Scientist: The target is the calponin-homology domain of human Girdin: QFMTSPLVTWVKTFGPLAAGNGTNLDEYVALVDGVFLNQVMLQINPKLESQRVNKKVNNDASLRMHNLSILVRQIKFYYQETLQQLIMMSLPNVLIIGKNPFSEQGTEEVKKLLLLLLGCA

The starting minibinder is: SEELEREIEELFEELVEAMGERHSRKFGISKEDIRAILEEAKEFFANSPGGLEQVRQLFLSFRRSVERKRADYDYRFLFAQ

Predicted structure:
Amino acid sequence: QFMTSPLVTWVKTFGPLAAGNGTNLDEYVALVDGVFLNQVMLQINPKLESQRVNKKVNNDASLRMHNLSILVRQIKFYYQETLQQLIMMSLPNVLIIGKNPFSEQGTEEVKKLLLLLLGCA
Amino acid sequence: SEELEREIEELFEELVEAMGERHSRKFGISKEDIRAILEEAKEFFANSPGGLEQVRQLFLSFRRSVERKRADYDYRFLFAQ
Repeated sequence: QFMTSPLVTWVKTFGPLAAGNGTNLDEYVALVDGVFLNQVMLQINPKLESQRVNKKVNNDASLRMHNLSILVRQIKFYYQETLQQLIMMSLPNVLIIGKNPFSEQGTEEVKKLLLLLLGCA
Repeated sequence: SEELEREIEELFEELVEAMGERHSRKFGISKEDIRAILEEAKEFFANSPGGLEQVRQLFLSFRRSVERKRADYDYRFLFAQ
């Protein structure tokens, strides 16, 4: 189960994913909305300027894609400027995550996103 | 190819040690959790288009990341004082 995997366990060391007693579904929604992950990226790279993310996504694909696009750009920038490398694998497809986060393809793109974050840390 | 698979296995074991040490110290997750993450990533990309080449690129990227962060720390220490 993805939400109990070691990869998700690791990313949750940066802070709480959902307020209160969220279910695995609630935590997954919080994960793909991009608010938490953008905060993780700020912790990894404290030199980033905070960009305004949409904190209340409410399952809106456009708001989710906006938050995730900010995140992917900041990950690319960190690899290039701090780690001095280009990402040679295919980038996470924020369109798929934004429109179809619960699909098999959506979960696959989220795994790629978390693996890139692991490489930043 | 057998050469590609061998390279991936060598990178895998190298990363389990290097990333396991760093991430255990920094985040408190176990070396066994890092091994599990790397195993899952290998399986995930091996079944995807581009297969083993994507695994190789991911693992090379992780190795470069660990090396860069180690070097950046050494630089800051040497030139901060």

All structures and outcomes here are computed predictions, not measurements. What does H23L+K69V do?

Colleague: The modelled interface deteriorates sharply. In binder helix 1, His23 rests against the target's Trp10 and Leu118, while leucine only grazes Leu118. In helix 3, Lys69 hydrogen-bonds to target Tyr78 and the Cys120 backbone, while the short valine hardly reaches Ala121. Either loss could be responsible.

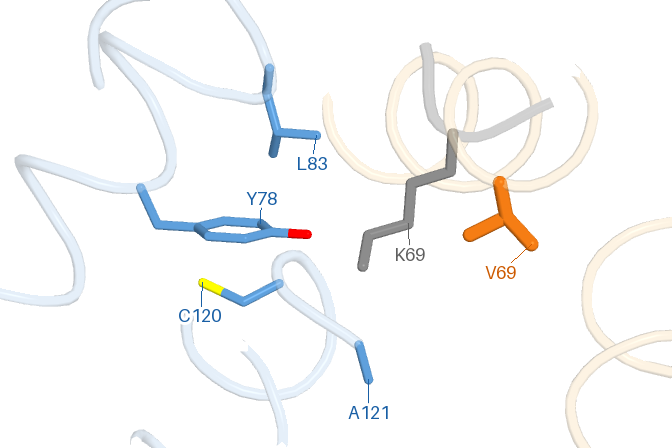
K69V near target Tyr78 and Cys120, with the old side chain gray, the new one orange and target residues blue. The close-ups each come from a single predicted structure, whose polar contacts are dashed; the discussion ignores those that don't recur across predictions.

Scientist: And I29W+K69N, again on the starting design?

Colleague: The modelled interface deteriorates. In the binder's first loop, Trp29 keeps isoleucine's contact with target Trp10 and adds Pro6 and Leu118, while Asn69 holds only target Ala121. The binder shifts, and helix 1 loses contacts with Leu118.

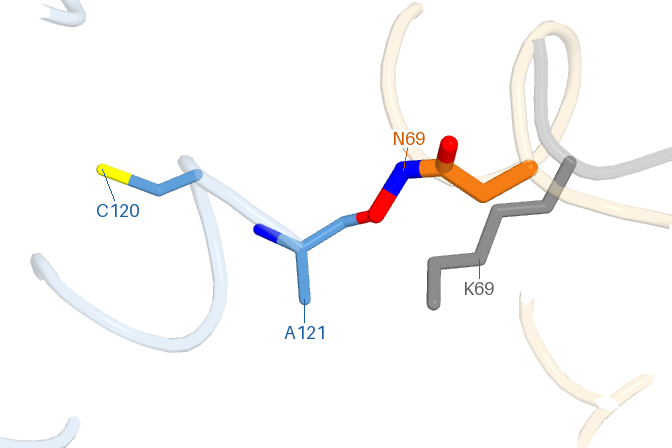
K69N near target Cys120 and Ala121, with the old binder laid onto the new pose.

Scientist: What about R64Y+R68L in helix 3?

Colleague: The modelled interface is essentially unchanged. The arginines' hydrogen bonds to target Gln85 and Thr82 give way to packing against Leu83 and Thr82, so neither arginine seems essential.

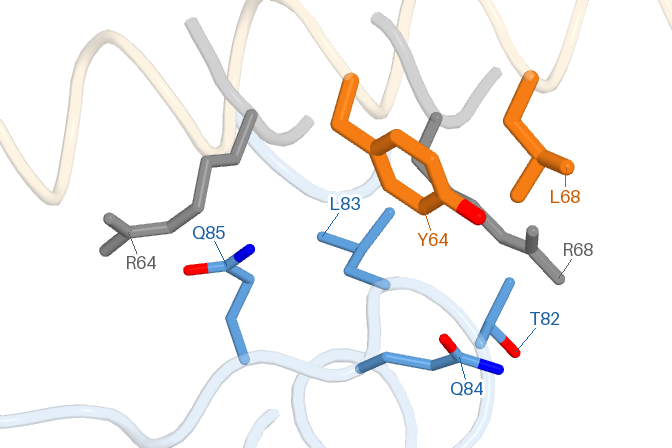
R64Y+R68L beside target Thr82, Leu83 and Gln85.

Scientist: How does H23V+D33W fare?

Colleague: This candidate's modelled interface deteriorates. In helix 2, Trp33 adds target Thr9 to aspartate's Pro6 contact, but Val23 loses target Leu118 and scarcely meets Trp10. Aliphatic residues may suit position 23 poorly, though neither substitution there occurs alone.

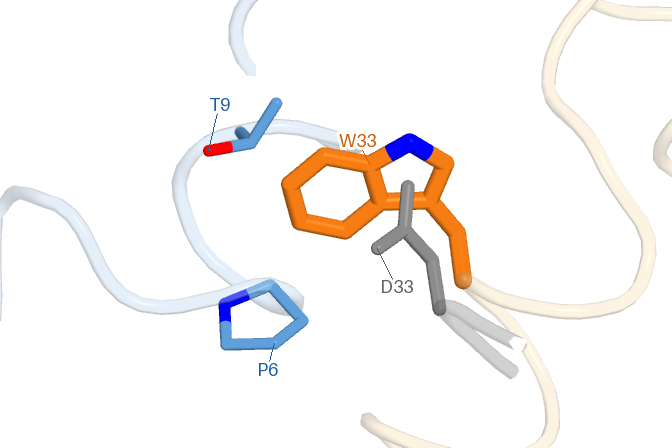
D33W beside target Pro6 and Thr9.

Scientist: What happens with M19W+I37W+Q54W+K69F?

Colleague: The modelled interface deteriorates severely. Originally, Met19 in helix 1 touches target Leu118, and Ile37 in helix 2 touches Pro6 and Leu7. Large aromatics may crowd such sites, but the binder cannot be placed reliably, so the new contacts are unknown. The starting sequence remains the working design.

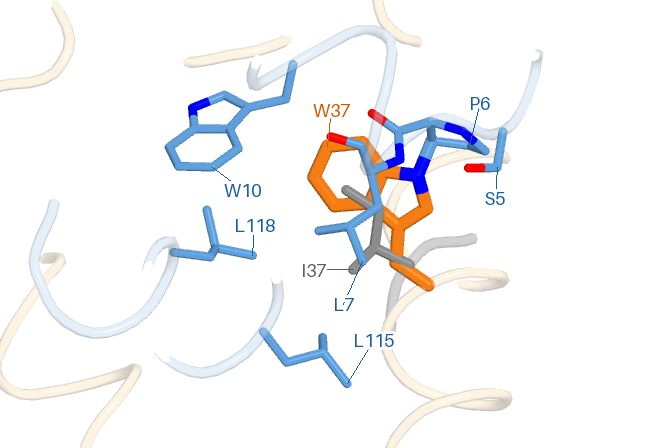
I37W with target Pro6, Leu7 and Trp10.

Scientist: And F27R+I29T?

Colleague: The modelled interface improves greatly, and this becomes the working design. At the end of helix 1, Phe27 lies against target Trp10, Phe14 and Ala121. Arginine keeps Phe14 and hydrogen-bonds to Thr13's side chain and backbone, while the binder's smaller Thr29 still touches Trp10. Arginine's long stem and polar tip plausibly suit this mixed surface, but the mutations share the credit.

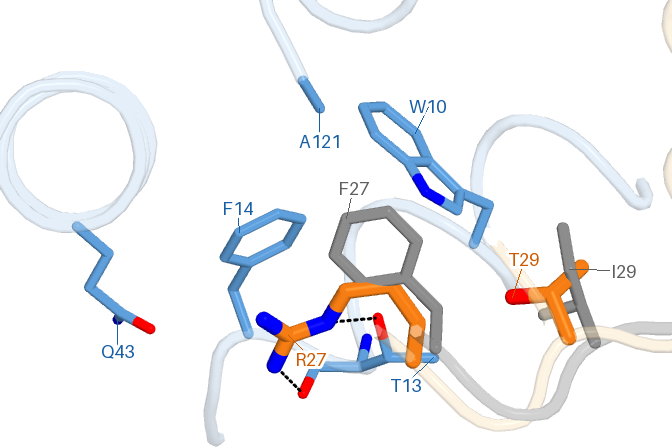
F27R+I29T near target Trp10, Thr13 and Phe14.

Scientist: What does S61Q+R64Y do on that background?

Colleague: The modelled interface holds level, so neither is kept. In helix 3, Gln61 retains serine's backbone bond to target Gln85 and adds a bond to the Met88 backbone. Tyr64 touches Gln85, as arginine does, and bonds to the target backbone at Leu83 and Gln84. Binder Arg27 loses its Thr13 bonds, perhaps offsetting these gains.

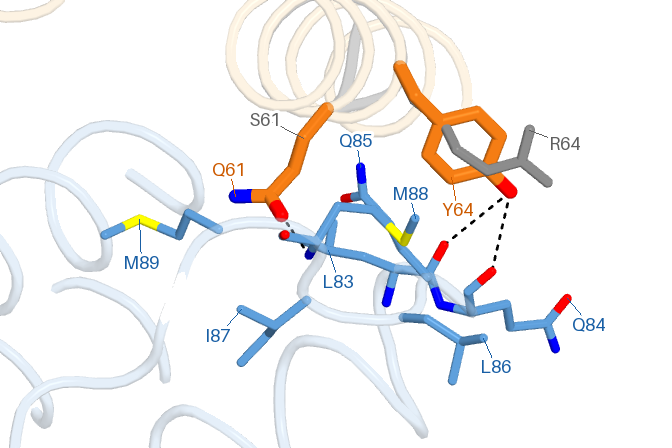
S61Q+R64Y along the target stretch from Leu83 to Met89.

Scientist: How about F44Q+R68T?

Colleague: There is little change in the modelled interface, and the working design stands. In helix 2, Phe44 lies along target Glu108, Lys111 and Lys112, whereas glutamine keeps Lys111 and bonds to Glu108's backbone. Thr68 retains target Leu83 but loses arginine's Thr82 bond. Both positions appear tolerant.

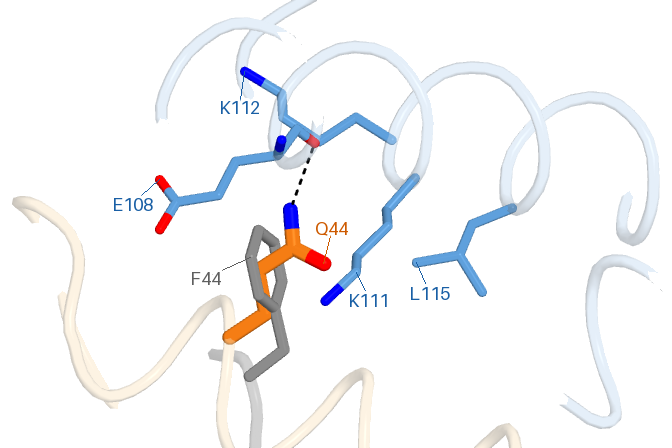
F44Q near target Glu108, Lys111 and Lys112.

Scientist: What comes of H23Q+K69L?

Colleague: The modelled interface improves slightly, and both mutations carry forward. Gln23 preserves the hydrogen bond that histidine now makes to target Trp10 and adds one to the Ala121 backbone, as an amide can both accept and donate. Leu69 keeps only target Leu83, so lysine's bonds to Tyr78 and Cys120 look dispensable here.

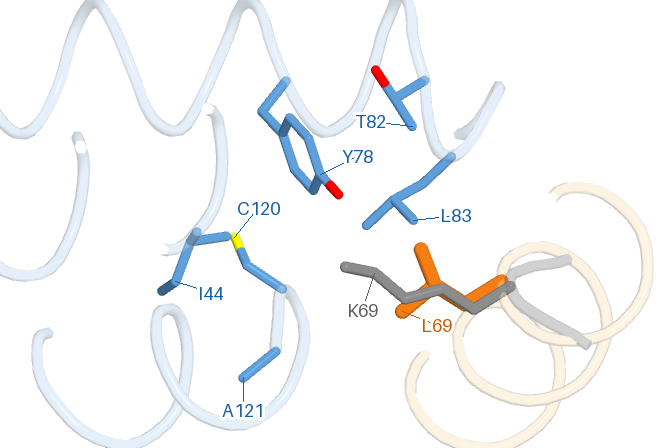
K69L near target Tyr78, Leu83 and Cys120.

Scientist: And Q54E+F62H, both in helix 3?

Colleague: With this pair the modelled interface deteriorates. Gln54 merely brushes target Met89, while glutamate sits near the similarly charged Glu108. Phe62 covers target Leu115 and Gly119, whereas histidine bonds to Leu115's backbone but leaves Gly119. The binder shifts, and its Gln23 loses the Trp10 bond. Repulsion or poorer nonpolar packing could contribute.

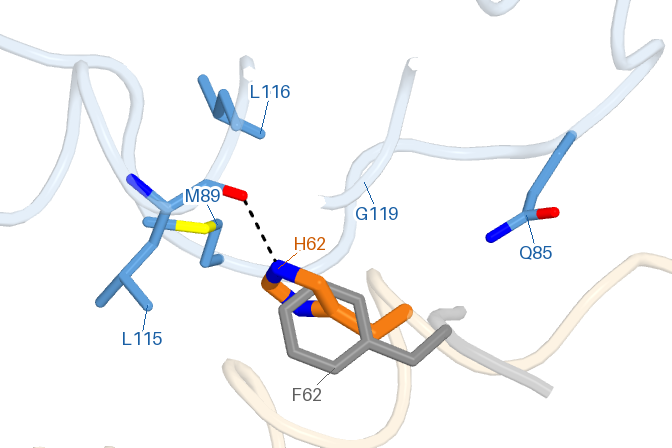
F62H near target Leu115 and Gly119.

Scientist: What about R27F+F44L?

Colleague: The modelled interface deteriorates markedly. The binder adopts a different pose, with Phe27 touching target Thr9 and Thr13 without arginine's hydrogen bonds. Leu44 keeps target Lys112 and trades Glu108 for Met89. The lost bonds may matter, but this candidate does not isolate them.

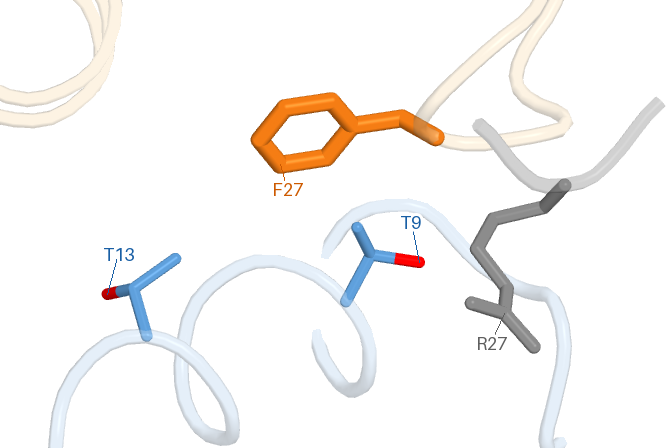
R27F near target Thr9 and Thr13, with the old binder laid onto the new pose.

Scientist: How does R27M+L58R compare?

Colleague: The modelled interface deteriorates a little. Met27 preserves packing against target Thr13 and Phe14 but lacks arginine's hydrogen bonds. In helix 3, Arg58 reaches target Met88 and Met89, where leucine only skims Met89, yet the pair brings no net benefit.

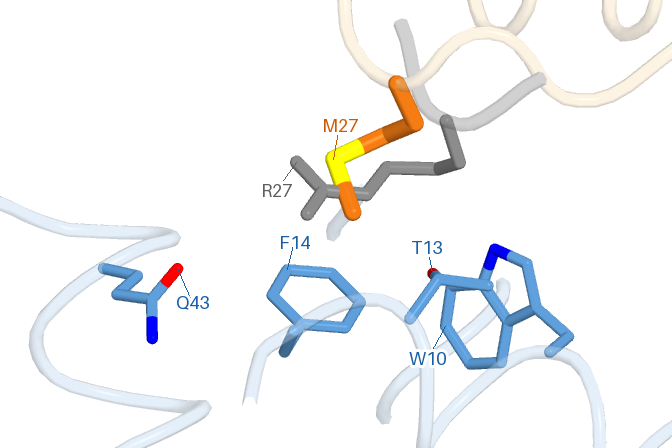
R27M beside target Thr13 and Phe14.

Scientist: What does D33A+F44L+Q54E+D72I do?

Colleague: The modelled interface improves slightly, giving a new working design. Glu54 now packs against target Met89 and hydrogen-bonds to Ser90. Leu44 keeps target Glu108 and exchanges Lys112 for Lys111, which also forms a salt bridge with binder Glu40. Ala33 largely withdraws from target Pro6, and Ile72 just grazes Thr82, where aspartate has no steady contact. F44L and Q54E both occur in rejected candidates too, so their effects may depend on the accompanying mutations.

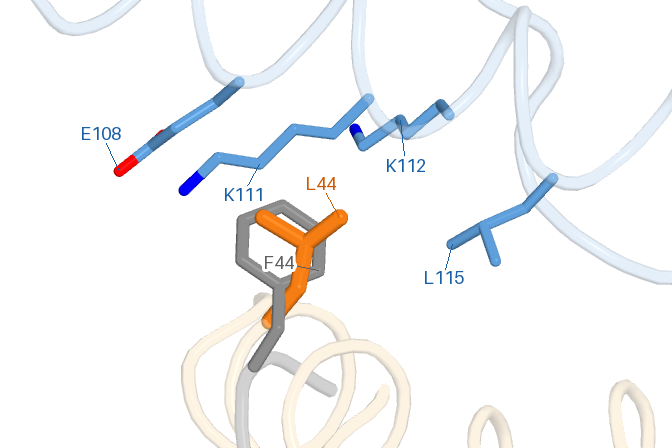
F44L near target Glu108, Lys111 and Lys112.

Scientist: And Q23H+R27F+F62Y+S65T?

Colleague: The modelled interface stays about the same, so these are not adopted. His23 packs without glutamine's hydrogen bonds, while Phe27 adds target Trp10 and Ala121. Tyr62 bonds to target Leu115's backbone and keeps Gly119, and Thr65 in helix 3 preserves serine's bonds to Gln85 and Gly119. Arg27 already lacks its Thr13 bonds in the working design, which may explain why phenylalanine is tolerated here.

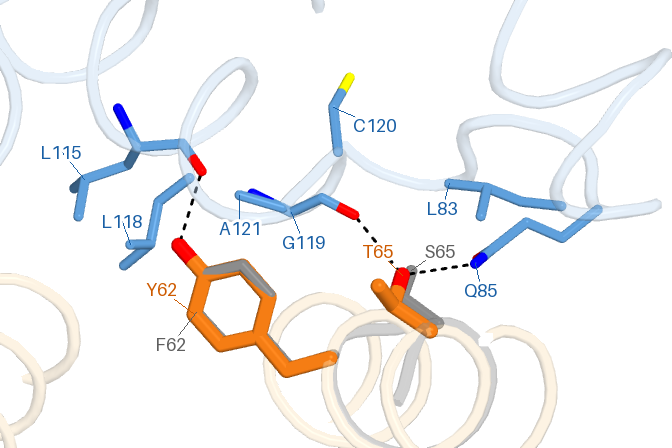
F62Y+S65T near target Gln85, Leu115 and Gly119.

Scientist: Which design is best overall?

Colleague: The one carrying H23Q+F27R+I29T+D33A+F44L+Q54E+K69L+D72I, whose modelled interface is confidently placed and greatly improved over the start: SEELEREIEELFEELVEAMGERQSRKRGTSKEAIRAILEEAKELFANSPGGLEEVRQLFLSFRRSVERLRAIYDYRFLFAQ

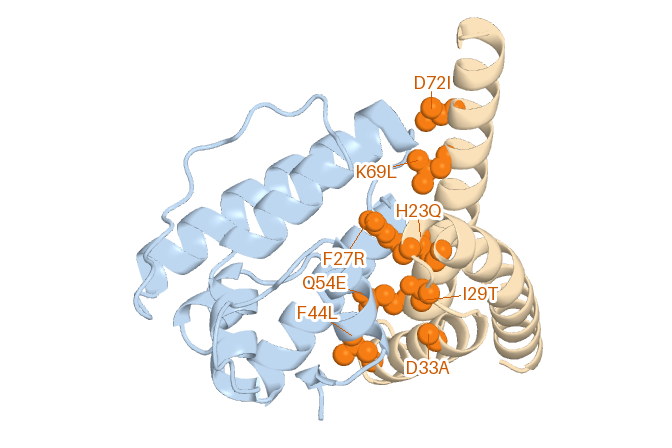
The final complex, with the target pale blue, the binder pale orange and side chains that differ from the start as orange spheres.

Scientist: So what does this target want from a binder?

Colleague: Around the target's Trp10, Thr13, Phe14 and Ala121, the predictions favor side chains that can both pack and hydrogen-bond: glutamine or histidine at binder position 23, and arginine at 27 paired with threonine at 29, although phenylalanine at 27 is sometimes tolerated.

Nonpolar binder residues Met19, Ile37 and Phe62 cover target Leu118, Pro6, Leu7 and Leu115, and leucine at 69 suffices against Leu83. Polar residues at binder positions 61 and 65 bond to target Gln85, while Glu54 and Glu40 meet the target's Ser90 and Lys111. Binder positions 44, 64 and 68 are more permissive.

The predictions disfavor aliphatic residues at 23, several bulky aromatics at once, and combinations that displace the binder. Since every candidate combines mutations, these preferences for individual positions remain inferences.